The target was a DUF3108 domain-containing protein from Pseudoalteromonas.

Target sequence: MQFLMAKFFQSKALQSKFLMGAVLTSALFSPFISATPTQLHSYQAEYDILRQGERHGSAFRRLNVSEQGCELSYKSDIKWMIFNDKRSEHAEFHCTNGDIKPLSYVMERTGTGPDRKYTLNFNHDKKQVMSNRSKYPLEINWETGVQDLMTYQAKMRLDLMAGKKVFDYPIVDKKGKARHYKFEILGTETITLPYGNVETIKAKRVYNSDKRQALAWFAPSMDYLLVRMWKGEKGVEQFDVQLKSYQVIK

Starting minibinder sequence: MSFDENFTDDDLKIMKEQFKNFLEAFGLDEDFSDEDVRDFVRKKFSSGDEDFLKYLEKVLKKR

Structure prediction before any mutation:
């Protein structure tokens, strides 16, 4: 660099300015740079379950965060004409240091049709998943970061808090099948819910075909809680789940 | 005559369609067998659920 040695270092005052600037910059950096923790907090939330503008049920979600780990529970109750569907899901998982590792998953349903119970147990040391529907460990390819149907939701909230742009979750579903759930951020919007007006980040689930659509809205003001979920198939709405109440639990 | 003797195969086909319509309407991914449908109808009938009995009469009158 022919000009840097002759032109910019001809004055002692310029050298003093550079040294002073470096010292001040270093001092200002140290006190104000801290890790921004991405962590989950205990909460409970209630939702209305709508279809084509009418309420057909409710859902409840609770996250408990403790020194022993995390547990996430979900319940829903849908009634339509003479038919009904009641579901519960419960996941226990490791949730320390922004890391989500599933341990156990239970799903139960009752109502129209057979009663069903699905369980998964994850062994991270052996990289194996046990299901109550199989005598032996599931024959799946264990991927790093594998989730269950409840824990990927917790992982996605942490990823949103961290400002990530890519959302692709390896999942073992309730029936023990390996899948990938992928999401694309569509932008921001303010939406009206039974809870009130909420500023959100909108995402869509990416499917292999145009037959299915799923949309999700997350609220930064609520630690990126899922506040609305819409699902349809072949151009027909199946449900629209909307936040009714939200409470942080200490 | 028992419920099983009065609930015909044609009745079963009709009720399987109604069961399927509910599950598909809400995107509920559940499989069911013929016995699942029979058990559901038998349970509702034996409970004396008047709304179900009216529904059953309406749906099966086309058999």
């Amino acid at each position: 660099m022919q000009f840097l040695m002759a032109k910019f270092f001809q004055s002692k005052a310029l050298q003093s300015k550079f040294l002073m600037g470096a010292v001040l910059t270093s001092a200002l950096f140290s006190p104000f740079i801290s890790a921004t923790p991405t962590q989950l907090h205990s909460y409970q939330a209630e939702y209305d379950i709508l279809r084509q503008g009418e309420r057909h049920g409710s859902a409840f979600r609770r996250l408990n965060v403790s020194e022993q780990g995390c547990e996430l529970s979900y319940k829903s109750d849908i009634k339509w004409m003479i038919f009904n569907d009641k579901r519960s899901e419960h996941a226990e998982f490791h949730c320390t240091n922004g890391d989500i590792k599933p341990l156990s998953y239970v799903m139960e349903r009752t109502g129209t049709g057979p009663d069903r119970k699905y369980t998964l147990n994850f062994n991270h040391d052996k990289k194996q998943v046990m299901s109550n529907r199989s005598k032996y460990p599931l024959e799946i390819n264990w991927e790093t970061g594998v989730q269950d149907l409840m824990t990927y939701q917790a992982k996605m909230r942490l990823d949103l808090m961290a400002g990530k742009k890519v959302f692709d979750y390896p999942i073992v579903d309730k029936k023990g099948k390996a899948r990938h759930y992928k999401f694309e951020i569509l932008g921001t919007e303010t939406i009206t819910l039974p809870y009130g007006n909420v500023e959100t980040i909108k995402a869509k689930r990416v499917y292999n075909s145009d037959k299915r659509q799923a949309l999700a809205w997350f609220a930064p003001s609520m630690d990126y809680l899922l506040v609305r979920m819409w699902k349809g198939e072949k151009g027909v709405e199946q449900f629209d789940v909307q936040l009714k109440s939200y409470q942080v639990i200490k | 005559m028992s419920f099983d003797e009065n609930f015909t195969d044609d009745d079963l086909k009709i009720m399987k369609e109604q069961f399927k319509n509910f599950l598909e309407a809400f995107g509920l991914d559940e499989d069911f067998s013929d016995e699942d449908v029979r058990d559901f109808v038998r349970k509702k009938f034996s409970s004396g659920d008047e709304d179900f009995l009216k529904y059953l009469e309406k749906v099966l009158k086309k058999r």

All structures and binding effects described here were computed, and none was measured.

The first candidate carried L23Y, which on this prediction would make binding stronger. In binder helix 2, L23 had made no lasting contact with the target, whereas Y23 hydrogen-bonded to the backbone of target T112. Binder F40 also gained contact with target G113. Tyrosine's greater reach and its hydroxyl probably let it engage a polar backbone group in this target loop, as leucine could not. This candidate became the parent, the design on which further edits were made.

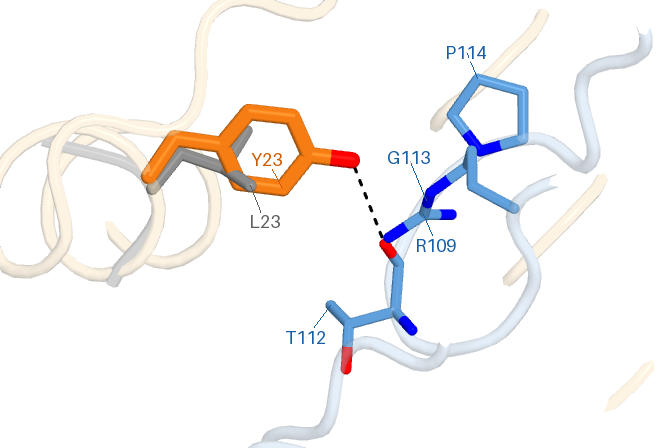
L23Y is shown with the old side chain in gray, the new one in orange, and target R109, T112, G113 and P114 in blue. In every panel, a dashed line is a polar contact in that particular model; the discussion ignores those that don't recur across predictions.

Modeling suggested that, upon Q18A in helix 2, the binder retained its affinity for the target. The glutamine had only grazed target F83, and alanine's methyl group rested against the same ring, so the amide appeared dispensable. Among other shifts, binder F40 gained contact with target I82 and F83, while binder D36 lost its salt bridge to target R116. The parent kept Q18.

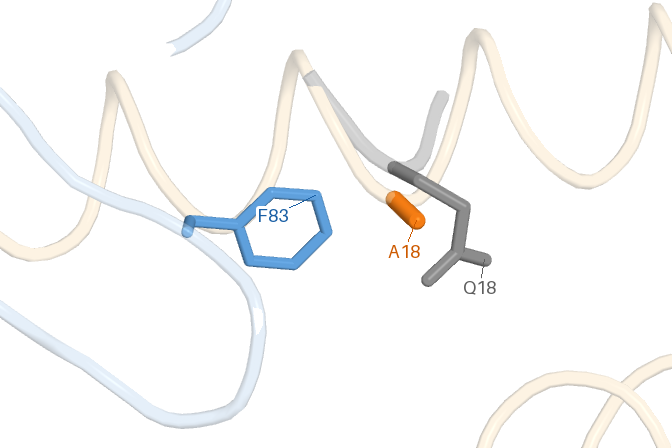
Q18A is shown beside target F83.

When Y55I went into helix 4, predicted affinity for the target held. The tyrosine had lain against target I82 and F83, and the shorter isoleucine reached only I82. Binder M15 and F40 picked up contacts with target F83, which may have made up for the missing ring. The edit was not carried forward.

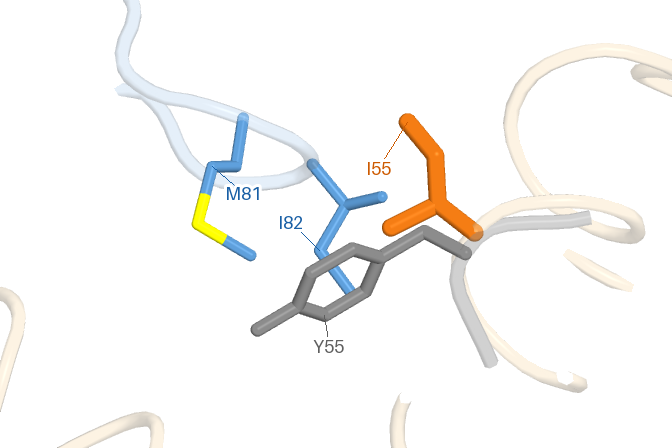
Y55I is shown near target M81 and I82, with the old binder laid onto the new pose.

The next candidate combined D29P, in the loop after helix 2, with F40M in helix 3, and the pair was predicted to make binding weaker. Proline gave up the aspartate's salt bridge to target K174, instead resting on target R109 and hydrogen-bonding to it through the binder backbone. Methionine stayed on target T112 and G113 but exchanged G111 for P114. Binder Y23 also lost its hydrogen bond to target T112. The lost polar contacts may have mattered, though neither edit could be blamed alone, and both were dropped.

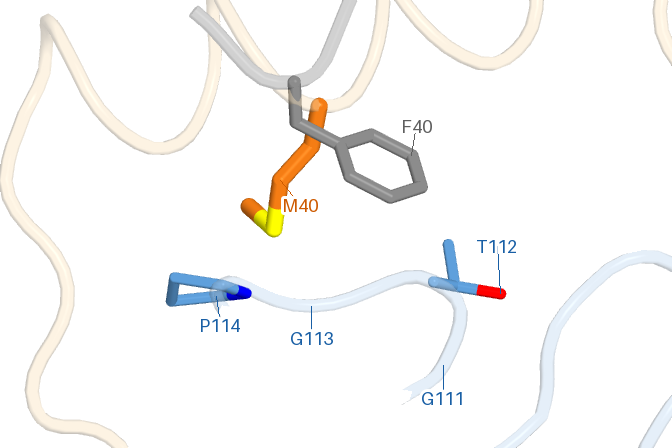
F40M is shown with target G111, T112, G113 and P114.

With E24S in helix 2, the modeled binder kept about the same affinity. E24 had hydrogen-bonded to target Q238 through its own backbone, and serine merely brushed that residue. Neither that bond nor the glutamate's charge seemed to contribute much. The parent stayed as it was.

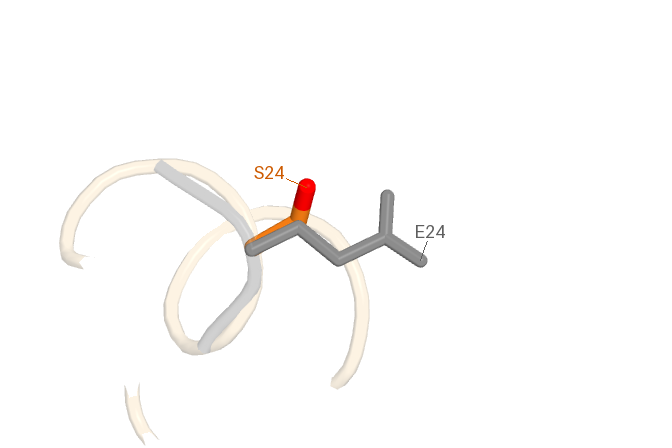
E24S is shown with no target residue close enough to be drawn.

When L28W was put into the loop after helix 2, computed affinity was essentially unchanged. Leucine had touched target D85, and the larger indole spread across target F3, I78, D85 and R87. Meanwhile, the hydrogen bonds from binder E24 to target Q238 and from binder E30 to target Y118 disappeared. The wider contact may have been offset by such losses, and L28 was retained.

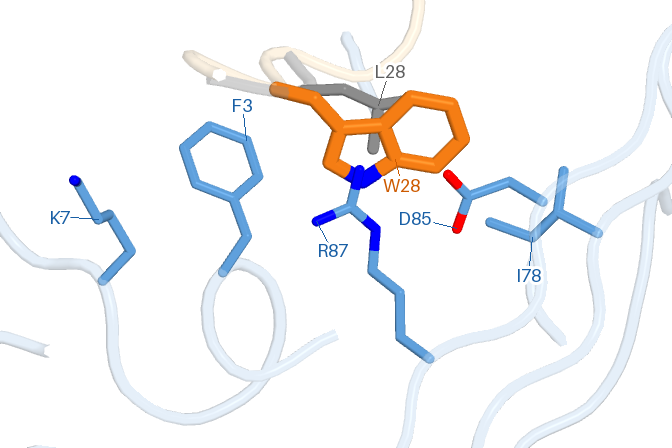
L28W is shown among target F3, K7, I78, D85 and R87.

Together, F22G and F26I in helix 2 would, by prediction, make binding far weaker. Binder F22 had covered target W80, F83, N84, D85 and T112, but glycine scarcely reached W80 and F83. Binder F26 had lain against target R51, H56, I78 and W80, and isoleucine kept only W80. Removing both rings probably stripped much of the packing from the target's strands, and glycine may also have loosened the helix. This candidate could not separate the two edits' shares, and neither was kept.

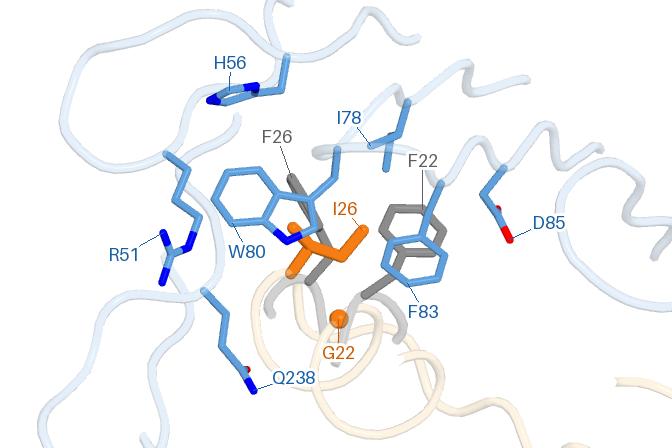
F22G and F26I are shown with target R51, H56, I78, W80, F83, D85 and Q238.

Modeling indicated that the binder retained its affinity after F19L in helix 2. Leucine sat against target T112 and G113, as phenylalanine had, suggesting that a nonpolar side chain could serve here without being aromatic. Binder Y23 gained a hydrogen bond to target R109, while binder F22 lost touch with target T112. The parent was unchanged.

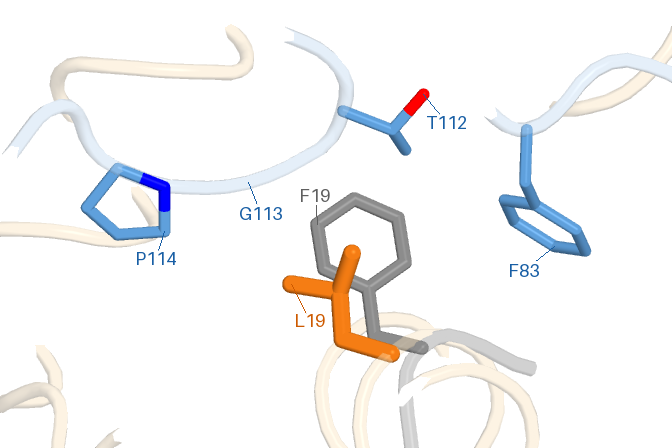
F19L is shown near target F83, T112, G113 and P114.

When F22T was introduced, predicted affinity for the target fell. Threonine still met target W80 and F83 but no longer reached N84, D85 or T112. Binder Y23 gained contacts with target R109 and T112, while binder E30 lost those with target Y118 and K174. As in the candidate containing glycine here, a small residue seemed unable to replace the broad face of phenylalanine. F22 stayed.

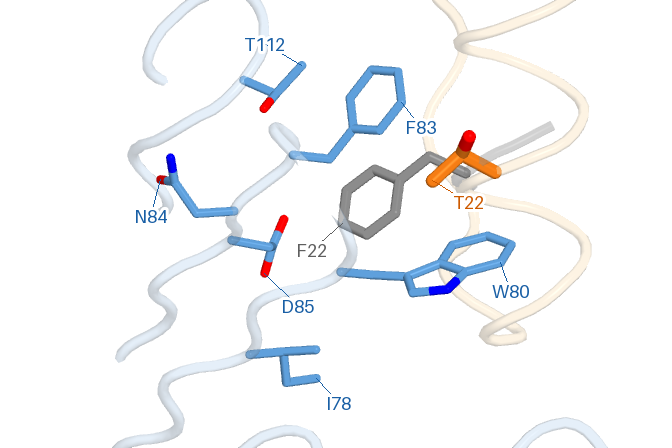
F22T is shown with target I78, W80, F83, N84, D85 and T112.

On the next prediction, L56V in helix 4 would make binding stronger. Neither leucine nor valine made a persistent contact with the target. Elsewhere, binder F40 settled onto target I82 and F83, while binder F19, F32 and D36 lost contacts with target G113, P114 and R116, respectively. The same shifts had accompanied Q18A without benefit, so the contacts did not explain the gain. This candidate became the parent, carrying L23Y and L56V.

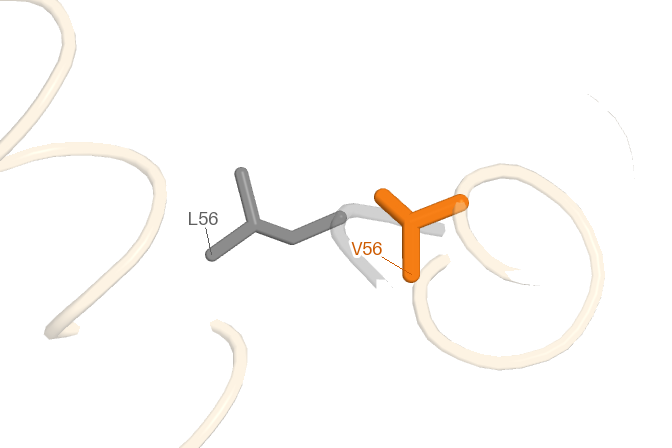
L56V is shown with no target residue near enough to appear.

Upon D4E in helix 1, modeling suggested that affinity stayed near that of the new parent. The edit lengthened the side chain and preserved its negative charge, and neither residue steadily engaged the target, consistent with a position that played little part in the interface. It was not adopted.

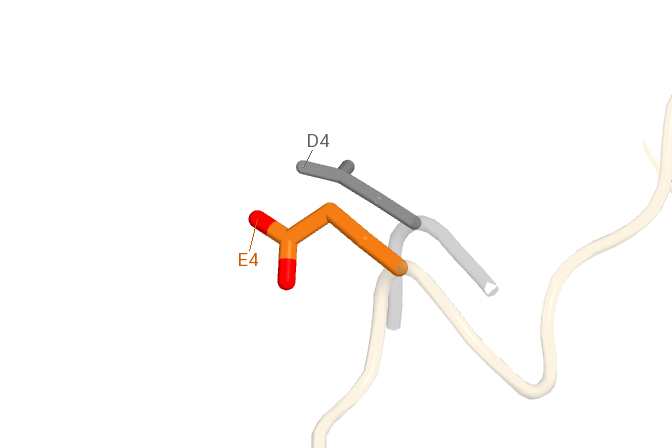
D4E is shown without target residues, as none lay close enough.

With E30T placed in the loop after helix 2, computed affinity dropped. Glutamate had formed salt bridges with target R87 and K174, leaned on R109 and hydrogen-bonded to Y118. The short, uncharged threonine held none of these contacts. Leaving this basic patch with nothing in their place at position 30 probably caused the loss, although contacts also shifted elsewhere. The parent kept E30.

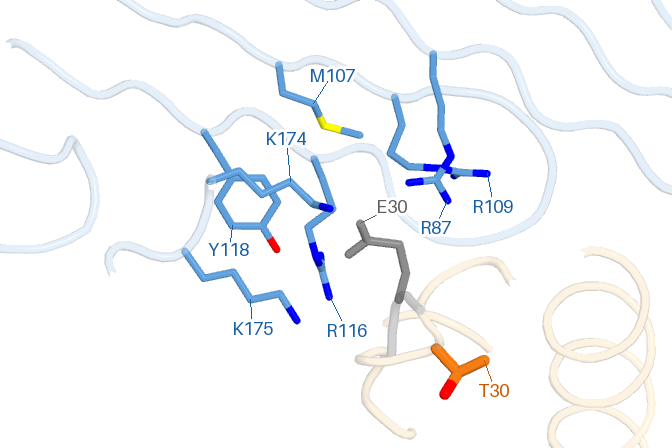
E30T is shown with target R87, M107, R109, R116, Y118, K174 and K175.

F26Q in helix 2 was predicted to make binding weaker. Glutamine kept contact with target I78 but lost R51, H56 and W80, and binder A25 also came away from target W80. A flexible, polar side chain seemed a poor substitute for a flat ring among these aromatic and nonpolar surfaces. Isoleucine had likewise covered less here in the earlier double edit, suggesting that size and shape mattered as well as hydrophobicity. The edit was discarded.

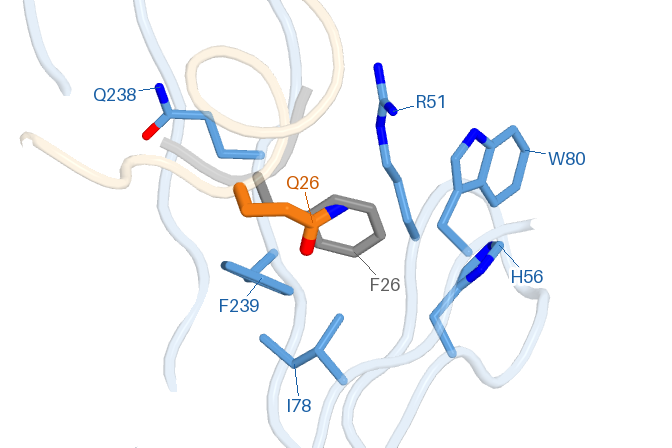
F26Q is shown among target R51, H56, I78, W80, Q238 and F239.

Modeling suggested that, with F40T in helix 3, the binder maintained its affinity. The ring's contacts with target I82, F83 and T112 gave way to a hydrogen bond from threonine to the backbone of target G113. Binder F19 and F32 regained contact with target G113 and P114, and binder D36 recovered its salt bridge to target R116. These gains plausibly balanced the lost packing. The parent retained F40.

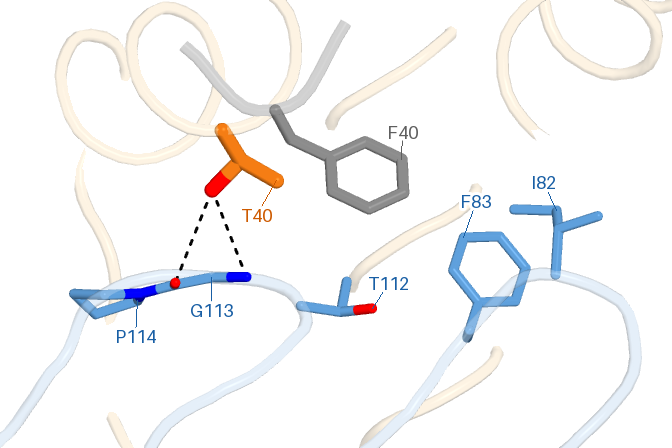
F40T is shown beside target I82, F83, T112, G113 and P114.

When E30V in the loop and F52A in helix 4 went in together, predicted affinity rose. Valine gave up glutamate's salt bridges and hydrogen bond but lay against target R109 and P114, and neighboring binder D29 formed a salt bridge with target K175. A52 still touched target I82, as phenylalanine had. Valine resembles threonine in shape, so its nonpolar surface may have supplied replacement contacts that T30 had lacked. Neither edit was tested alone, however, so the credit belonged to the pair, and both were kept.

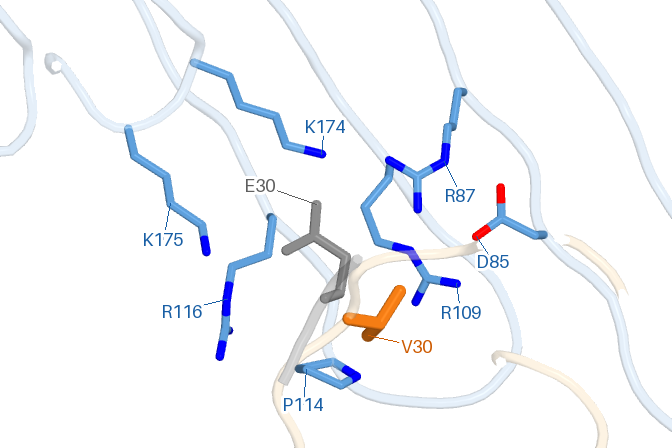
E30V is shown with target D85, R87, R109, P114, R116, K174 and K175.

That candidate, carrying L23Y, E30V, F52A and L56V, was the best overall. It was predicted to bind far better than the starting design, and its interface was modeled with confidence.

Final sequence: MSFDENFTDDDLKIMKEQFKNFYEAFGLDVDFSDEDVRDFVRKKFSSGDEDALKYVEKVLKKR

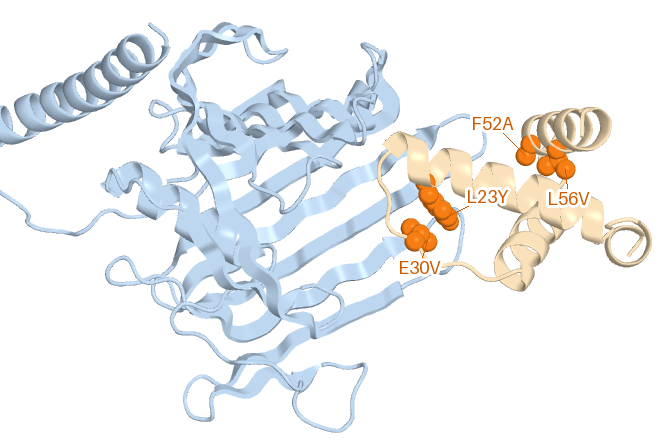
The whole final complex is shown with the target in pale blue, the binder in pale orange, and the side chains that differ from the start as orange spheres.

The predictions favored a binder with large aromatic side chains at positions 22 and 26, lying on the target's strands around W80, with F22 extending toward target F83 and D85, and F26 toward target R51, H56 and I78. They also favored tyrosine at binder position 23, within hydrogen-bonding reach of the target T112 backbone. Binder position 30 seemed to need a side chain that engaged the area around target R109, either glutamate through charge or, in the best design, valine through packing, alongside alanine at binder position 52. Valine was preferred to leucine at binder position 56, for reasons that remained unclear.

Binder positions 18, 19, 40 and 55 surrounded target I82, F83 and T112, and each tolerated a smaller residue in a separate candidate, while extra bulk at binder position 28 brought no predicted gain. The changes to avoid, on these predictions, were small or polar replacements for binder F22 and F26, threonine at position 30, and D29P combined with F40M.